# Designing a minibinder against a scabin-related ADP-ribosyltransferase

The target was a bacterial scabin-related ADP-ribosyltransferase.

Target sequence: MYAYVWDSNGQVDVFGLEIITVYRFDTRSPDVIKSGGGFQAFKPGADVDLLDYAKHNTKSQFISTSYSLESARDFGRNYYNSEGYIYKIEIDDAKGIDVNKTLGADSPFPKENEFAVINRILNEDIKGTTHAKNITDVDNIKWNYY

Starting binder sequence: QYTEEDAYKILRDGFNFAIKKGKKKEFIQLVKDVFKEFGKDLTDILDDIEEDDDEQYAQIALHKSFLLVYRAVDGNAFMEVFAKEADEFIKEN

Structure prediction before any mutation:
């Protein structure tokens, strides 16, 4: 455990413990997601290459989220005509990978602003939801609390 | 001229039509054929998409692969061919 080794005298151990806010569009309703225990990766525990996942949406250990509410909204609009829900998620940044930071210039869809969560997002990580068609002003969202 | 937004709207509409009509295999074959016409062979990925029961997952995988090909070739020429083939597919089914 890399961060654990340094926790006694350093500040390095806090980098992997920051809670971040990320957003996910999903066509499934909050009742469906809650009943399933949150979001689950298609292949938990797999070791699929991040670039392969990013290029082709390869079934993997990754669950797609975005740092940007606007990116998640645009995803739902572009692929699903906003027929679905945006989920507001607060999660430890150690539970995923910043895709653009990791892939750099090789990141194939940088406008997604993706944080690829590993394995699962639990019900307790989900803090709010709204139907994507209710988003008319990204600065004034009325979240339904999960 | 076709934008990336035009490209995935045309693909989305064609794929959704194909699924509704039970013609997913035939639509994926159309995509393979157009890709090969422009020198791109993504058969392994497209076979995985064709075989997948999770239609939302398959939709995203297809769109990402399609846009990568669109970017790698003359996107307008590619879309002129694809849009025509997709329209004919819809009219014939």
């Amino acid at each position: 455990m890399y961060a654990y080794v340094w926790d006694s005298n350093g500040q390095v151990d806090v980098f992997g413990l920051e809670i971040i806010t990320v957003y996910r569009f999903d066509t499934r309703s909050p009742d469906v997601i809650k009943s399933g225990g949150g979001f689950q990766a298609f292949k938990p525990g797999a070791d699929v290459d991040l670039l392969d996942y990013a290029k082709h949406n390869t079934k993997s250990q990754f669950i797609s989220t975005s740092y940007s509410l606007e990116s998640a909204r645009d995803f739902g609009r572009n692929y699903y005509n906003s027929e679905g829900y945006i989920y507001k998620i607060e999660i430890d940044d150690a539970k995923g990978i910043d895709v653009n930071k990791t892939l750099g210039a090789d990141s194939p869809f940088p406008k997604e602003n993706e944080f690829a969560v590993i394995n699962r997002i639990l019900n307790e990580d989900i803090k709010g939801t709204t139907h994507a068609k209710n988003i008319t002003d990204v600065d004034n969202i009325k979240w339904n609390y999960y | 001229q076709y934008t990336e937004e035009d490209a995935y709207k045309i693909l989305r509409d064609g794929f959704n039509f194909a699924i509704k009509k039970g013609k997913k295999k035939e639509f994926i074959q159309l995509v393979k054929d157009v890709f090969k016409e422009f020198g791109k062979d993504l058969t392994d990925i497209l076979d995985d998409i064709e075989e997948d029961d999770d239609e939302q997952y398959a939709q995203i995988a297809l769109h990402k692969s399609f846009l990568l090909v669109y970017r790698a070739v003359d996107g307008n020429a590619f879309m002129e061919v694809f849009a025509k083939e997709a329209d004919e597919f819809i009219k014939e089914n």

All structures and binding outcomes described here were predicted by computer, and none was measured.

## Trial 1: Q59R and I60T

With Q59R and I60T, both in binder helix 4, predicted binding was far stronger than for the starting design. Gln59 had only grazed the target's Tyr80, whereas Arg59 packed against it. Thr60 kept isoleucine's packing on the target's Asn57 and Phe75 and added hydrogen bonds to Tyr80. Threonine, which pairs a methyl group with a hydroxyl, plausibly suited this partly polar site, although either replacement could have driven the gain. This design became the running best.

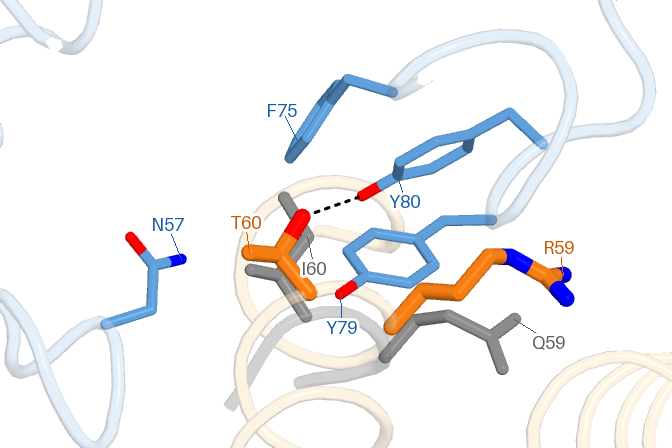
I60T and Q59R near the target's Asn57, Phe75, Tyr79 and Tyr80, with old side chains gray, new ones orange and target residues blue. Each close-up shows one of several predicted models, with close polar atoms joined by dashes; the description keeps to bonds found in a majority of the models.

## Trial 2: H63M and L68Q

The helix 4 replacements H63M and L68Q scored about level with the running best, which stayed in place. Met63 rested on the target's Tyr79 as histidine had. Gln68 remained against the target's Lys55 but exchanged Phe109 for His56. Both positions appeared to tolerate some change in chemistry.

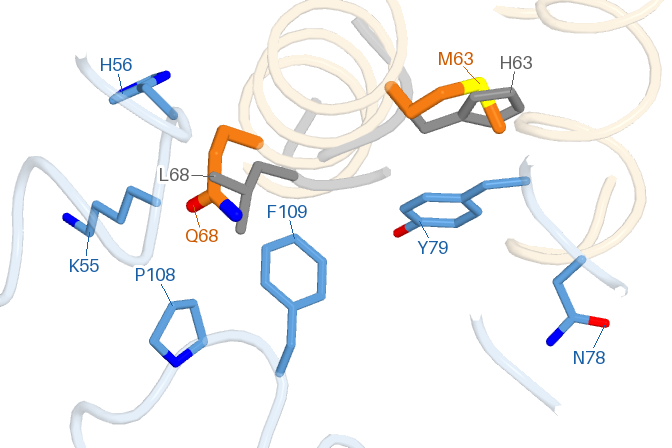
L68Q and H63M beside the target's Lys55, His56, Tyr79 and Phe109.

## Trial 3: S65N and G75P

Predicted affinity was essentially unchanged by S65N and G75P, and neither was kept. In helix 4, Ser65 had hydrogen-bonded to the target's His56. Asn65 did so too, while also packing on that residue and bonding to its backbone, yet the extra contacts brought no net benefit. Binder position 75, in helix 5, had no lasting target contact as glycine or proline.

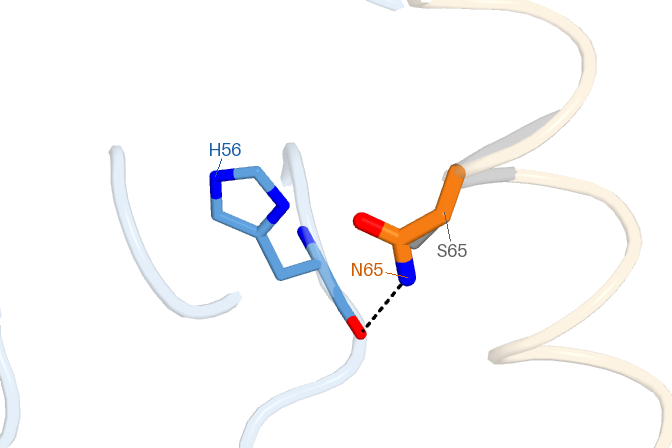
S65N next to the target's His56.

## Trial 4: Y8L and L68V

A design carrying Y8L and L68V ranked about the same as the running best and did not displace it. In helix 1, Leu8 gave up tyrosine's hydrogen bond and packing with the target's Asn78 and leaned on Tyr79 instead. Val68 touched the target's Lys55 and His56 but no longer Phe109. Neither of the original contacts seemed indispensable.

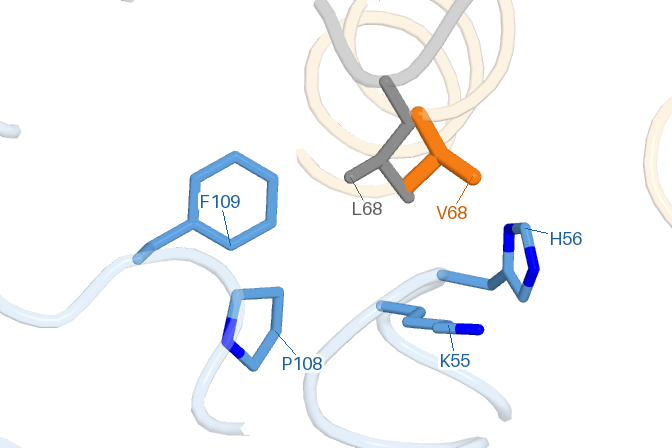
L68V with the target's Lys55, His56, Pro108 and Phe109.

## Trial 5: Q56K and R59K

Q56K and R59K made predicted binding far weaker and were discarded. Gln56, in helix 4, had hydrogen-bonded to the backbone of the target's Phe25 and Thr27. Lys56 lost those bonds and formed a salt bridge with the target's Asp26, but its positive charge lay close to Arg24 and Arg28. The binder's Lys59 also failed to hold arginine's contact with the target's Tyr80. Repulsion and lost contacts probably outweighed the new salt bridge.

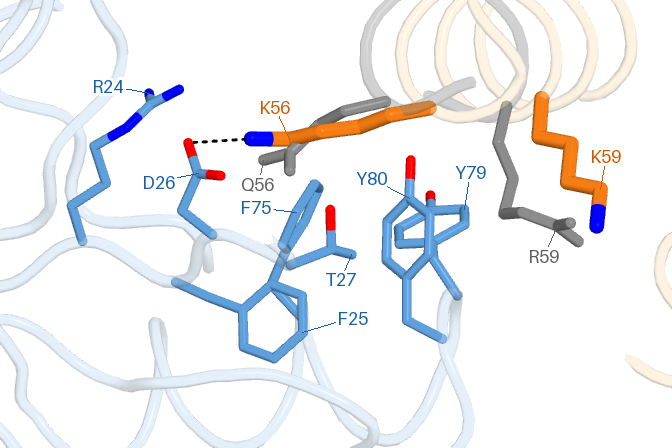
Q56K and R59K near the target's Arg24, Phe25, Asp26, Thr27 and Tyr80.

## Trial 6: D54R, R59K and L68Y

The combination of D54R, R59K and L68Y scored below the running best and was set aside. Arg54, in a binder loop, packed on the target's Phe42 as aspartate had, but brought a positive charge near Arg28. This time the binder's Lys59 did reach the target's Tyr80. Tyr68 hydrogen-bonded to the target's Lys55 and traded Phe109 for His56. Charge repulsion was one possible cause, as was the loss of the binder's Arg12 hydrogen bonds to the target backbone.

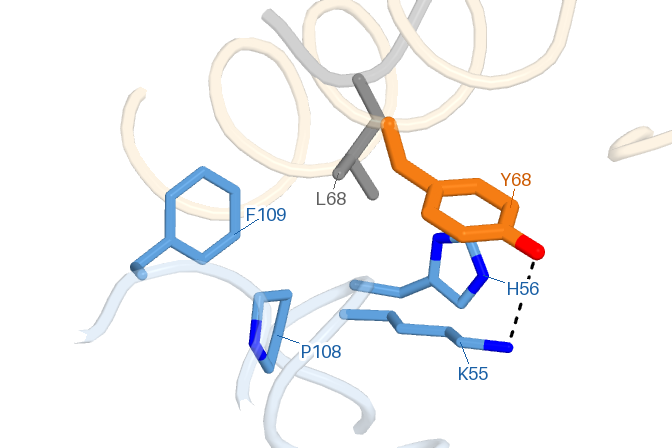
L68Y among the target's Lys55, His56, Pro108 and Phe109.

## Trial 7: T60I and K64I

With T60I and K64I in helix 4, the design ranked far lower and was dropped. It could not be placed reliably on the target, so its contacts were unknown. Isoleucine side chains could supply neither Thr60's hydrogen bonding to the target's Tyr80 nor Lys64's salt bridge with Glu112, which may explain the fall.

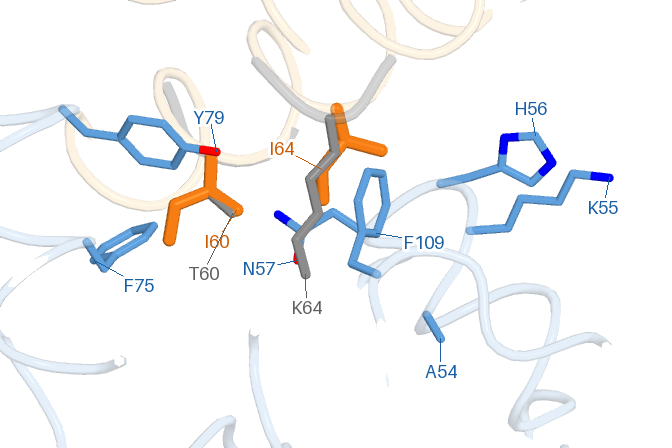
K64I and T60I with the target's Lys55, Asn57, Phe75, Tyr79 and Phe109.

## Trial 8: D13E, A61S and G75P

Predicted affinity increased with D13E, A61S and G75P, and all three entered the running best. Ala61, in helix 4, had only brushed the target's His56 and Asn57, while Ser61 hydrogen-bonded to the His56 backbone. Binder positions 13, in helix 1, and 75 had no persistent target contact before or after. Serine's small polar side chain offered the most direct explanation, but it was not tested alone, and the binder's Arg12 also gained packing on the target's Tyr80 and Asn81.

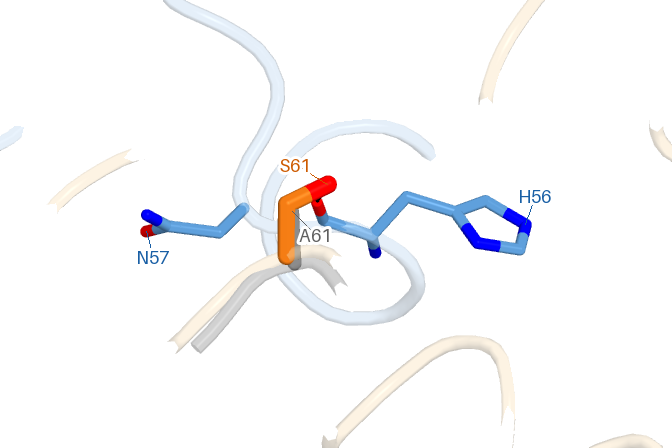
A61S beside the target's His56 and Asn57.

## Trial 9: D54V, Q56N and S61H

Together, D54V, Q56N and S61H scored far below the running best and were not retained. The prediction gave no dependable binding arrangement. Previously, Asp54 had lain against the target's Phe42, Gln56 had bonded to Thr27, and Ser61 to the His56 backbone. Asparagine may have been too short or histidine too bulky, but both ideas remained conjecture.

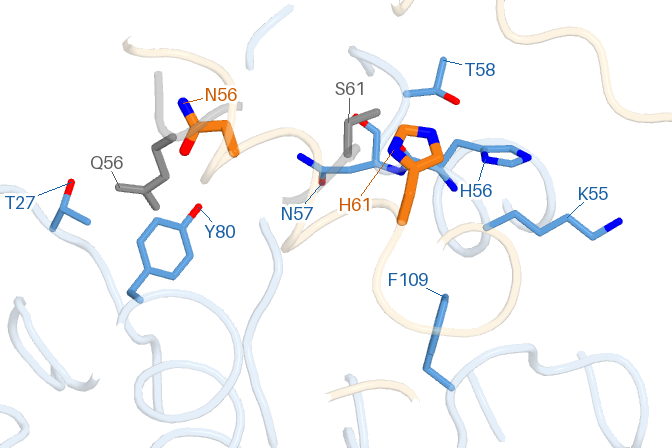
Q56N and S61H, laid onto the earlier design's pose, near the target's Thr27, His56, Asn57 and Tyr80.

## Trial 10: D52H, Q56H and K64M

Predicted binding was far weaker after D52H, Q56H and K64M, so the running best stood. In the binder loop, His52 replaced a salt bridge to the target's Lys59 with a hydrogen bond and packing, although the binder's Asp48 took up a salt bridge there. The binder's His56 still packed on the target's Asp26 and Tyr80 but lost glutamine's bonds to Thr27. Met64 stayed on the target's Phe109 but had no charge to pair with Glu112. Packing apparently could not make up for these polar interactions.

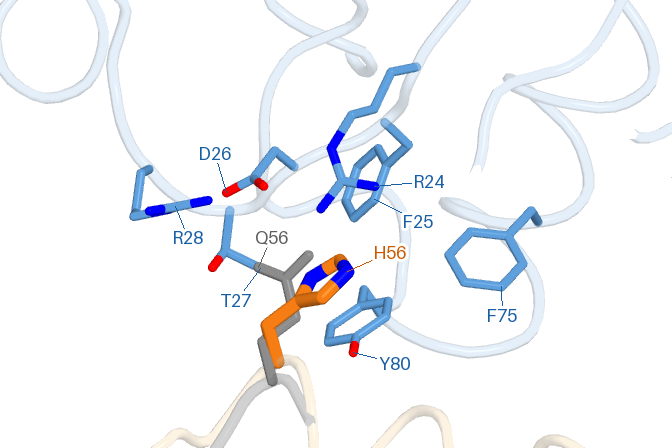
Q56H near the target's Phe25, Asp26, Thr27 and Tyr80.

## Trial 11: Y8K, Q56H and S65N

The variant with Y8K, Q56H and S65N ranked far lower and was not carried forward. Lys8 scarcely reached the target's Asn78, where tyrosine had packed on both Asn78 and Tyr79. Histidine at binder position 56 again lacked the bonds to the target's Thr27. Asn65 repeated its contacts from trial 3, where the outcome had been neutral, so suspicion fell mainly on the other two replacements.

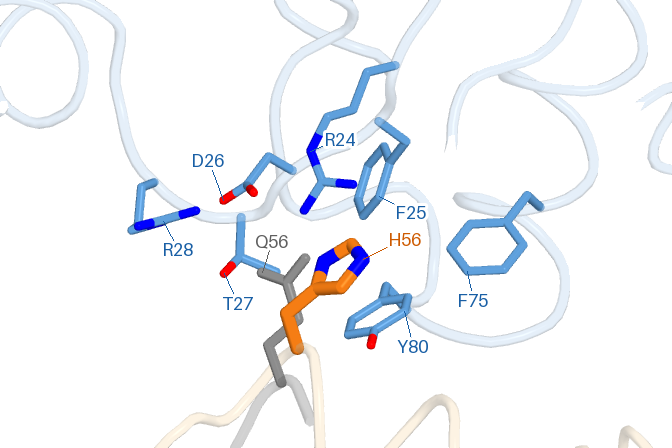
Q56H with the target's Arg24, Asp26, Thr27, Arg28 and Tyr80.

## Trial 12: Y57L and H63Q

Y57L and H63Q, both in helix 4, decreased predicted affinity and were left behind. Leu57 kept tyrosine's packing on the target's Lys59 and added Phe42, while Gln63 stayed on Tyr79. Elsewhere, the binder's Thr60 and Lys64 lost packing on the target's Tyr79 and Lys55, respectively. The contacts did not clearly account for the decrease.

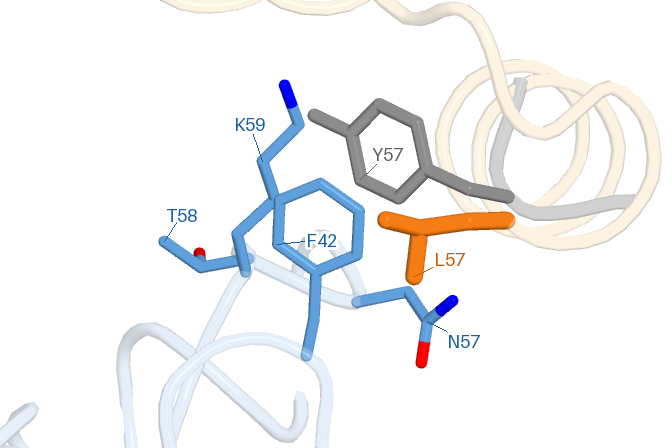
Y57L near the target's Phe42, Asn57, Thr58 and Lys59.

## Trial 13: T60V and K64R

The design with T60V and K64R scored below the running best, which was retained. Valine resembles threonine in shape, and Val60 preserved the packing on the target's Asn57, Phe75 and Tyr79, but the hydrogen bonds to Tyr80 disappeared. Arg64 kept the salt bridge to the target's Glu112 and added a bond to the Ala54 backbone. The missing hydroxyl may have mattered, as may the larger arginine or the binder's Gln56 losing its bonds to the target's Thr27.

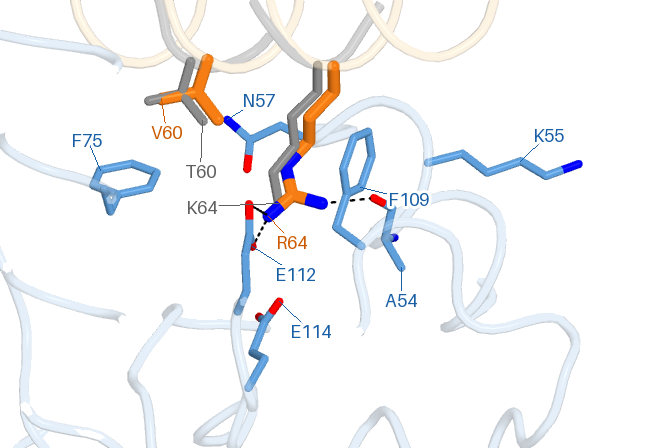
K64R and T60V with the target's Ala54, Asn57, Phe75, Phe109 and Glu112.

## Trial 14: D54Y and S61T

D54Y with S61T gave weaker predicted binding, and neither was adopted. Tyr54 kept aspartate's contact with the target's Phe42 and added hydrogen bonds to Asp26 and Arg28. Thr61 bonded to the target's Asn57 in place of the His56 backbone. Despite the new bonds, the binder's Gln56 lost part of its hold on the target's Thr27, suggesting that the added bulk disturbed a neighboring fit.

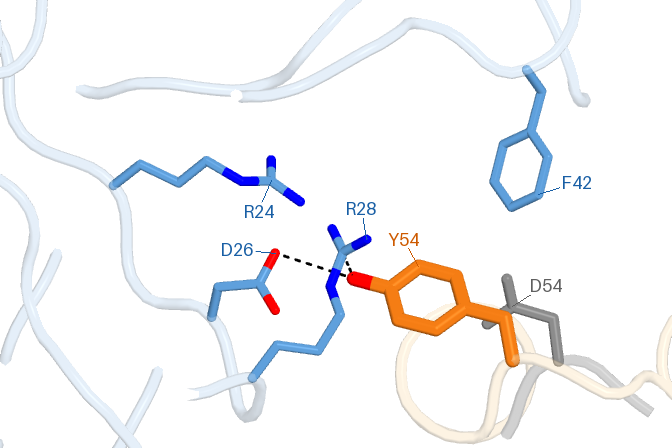
D54Y beside the target's Arg24, Asp26, Arg28 and Phe42.

## Trial 15: N16T and Y57N

With N16T and Y57N, the design ranked higher and became the running best. Binder position 16, in helix 1, made no sustained target contact in either form. Tyr57 had packed on the target's Lys59, whereas the binder's new Asn57 packed on Phe42 and hydrogen-bonded to the target's own Asn57. The binder's Ser61 also switched its bond to that target asparagine. This small polar network, which Leu57 had not formed, was a plausible source of the gain, though N16T could have contributed.

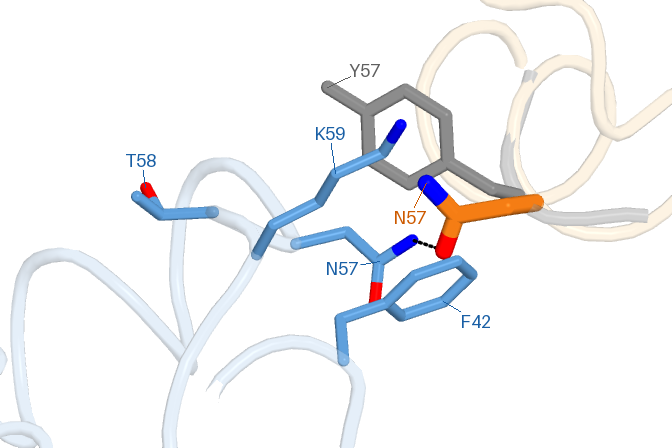
Y57N with the target's Phe42, Asn57, Thr58 and Lys59.

## Trial 16: Y8I, T60M and L67F

Predicted affinity decreased sharply with Y8I, T60M and L67F, leaving the running best unchanged. Ile8 preserved tyrosine's packing on the target's Asn78 and Tyr79. Met60 also kept its packing partners but lost the hydrogen bond to the target's Tyr80. In helix 4, Leu67 had packed on the target's Tyr79 and Phe109, while the larger Phe67 only skimmed Phe109. The lost bond and the poorer packing probably both counted.

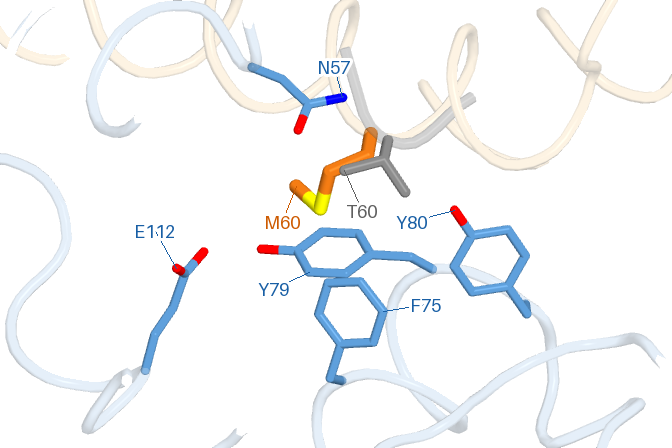
T60M among the target's Asn57, Phe75, Tyr79 and Tyr80.

## Trial 17: K64R and L68T

The pair K64R and L68T ranked lower than the running best and was not kept. Arg64 maintained lysine's contacts with the target's Glu112 and Phe109 and added packing on Lys55, His56 and Asn57. Thr68 touched only the target's Lys55, losing Phe109. Because Gln68 and Val68 had lost Phe109 without a net penalty, arginine may have been the poorer fit, although its contacts did not show why.

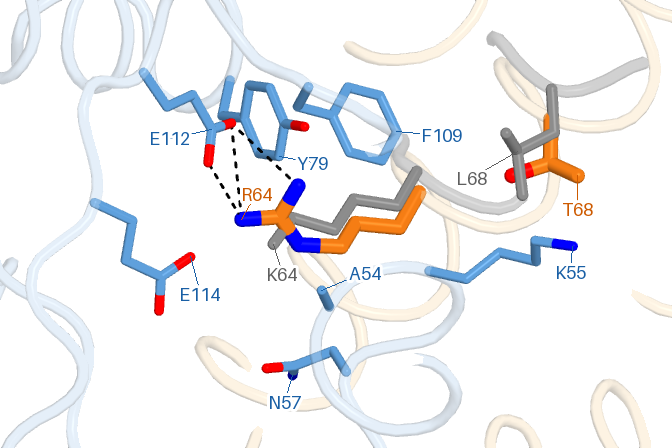
K64R and L68T near the target's Lys55, Asn57, Phe109 and Glu112.

## The final design and what the target favors

The overall best design came from trial 15. It carried D13E, N16T, Y57N, Q59R, I60T, A61S and G75P, ranked far higher than the start, and had a confidently predicted interface.

Final binder sequence: QYTEEDAYKILREGFTFAIKKGKKKEFIQLVKDVFKEFGKDLTDILDDIEEDDDEQNARTSLHKSFLLVYRAVDPNAFMEVFAKEADEFIKEN

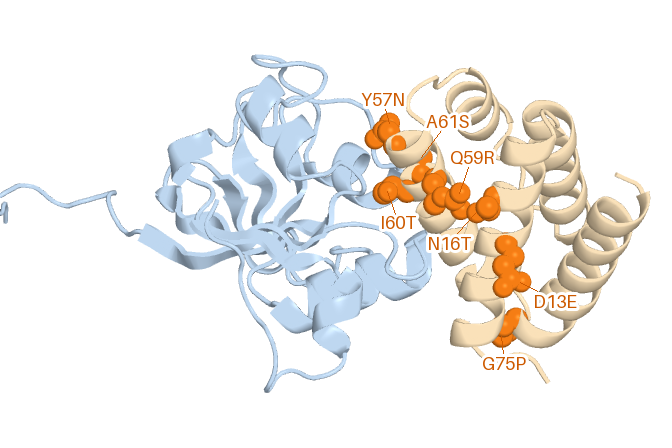
The whole final complex, with the target pale blue, the binder pale orange and side chains that differ from the start as orange spheres.

Every trial combined replacements, so preferences at single positions remained inferences. The predictions favored an interface carried by binder helix 4, with well-placed polar groups at its core. Gln56 bonded to the target's Asp26 and Thr27, and Thr60 combined packing on Phe75 with a hydrogen bond to Tyr80. Small polar side chains at binder positions 57 and 61, asparagine and serine, engaged the target's Asn57. Arg59 lay against the target's Tyr80, and Lys64 paired with Glu112.

Around this core, the binder's Tyr8, Arg12, His63 and Leu67 packed on the target's Tyr79, Leu67 and Leu68 covered Phe109, and Asp52 formed a salt bridge with Lys59. Binder positions 65 and 68 appeared more tolerant of change.

The predictions argued against positive charge at binder positions 54 and 56, near the target's Arg28, and against purely hydrophobic side chains at 60 and 64. Designs that replaced Gln56, or enlarged the side chain at 54, 61 or 67, also ranked lower. Overall, the predictions favored preserving the hydrogen bonds to the target's Thr27 and Tyr80 over adding bulk to gain more contacts.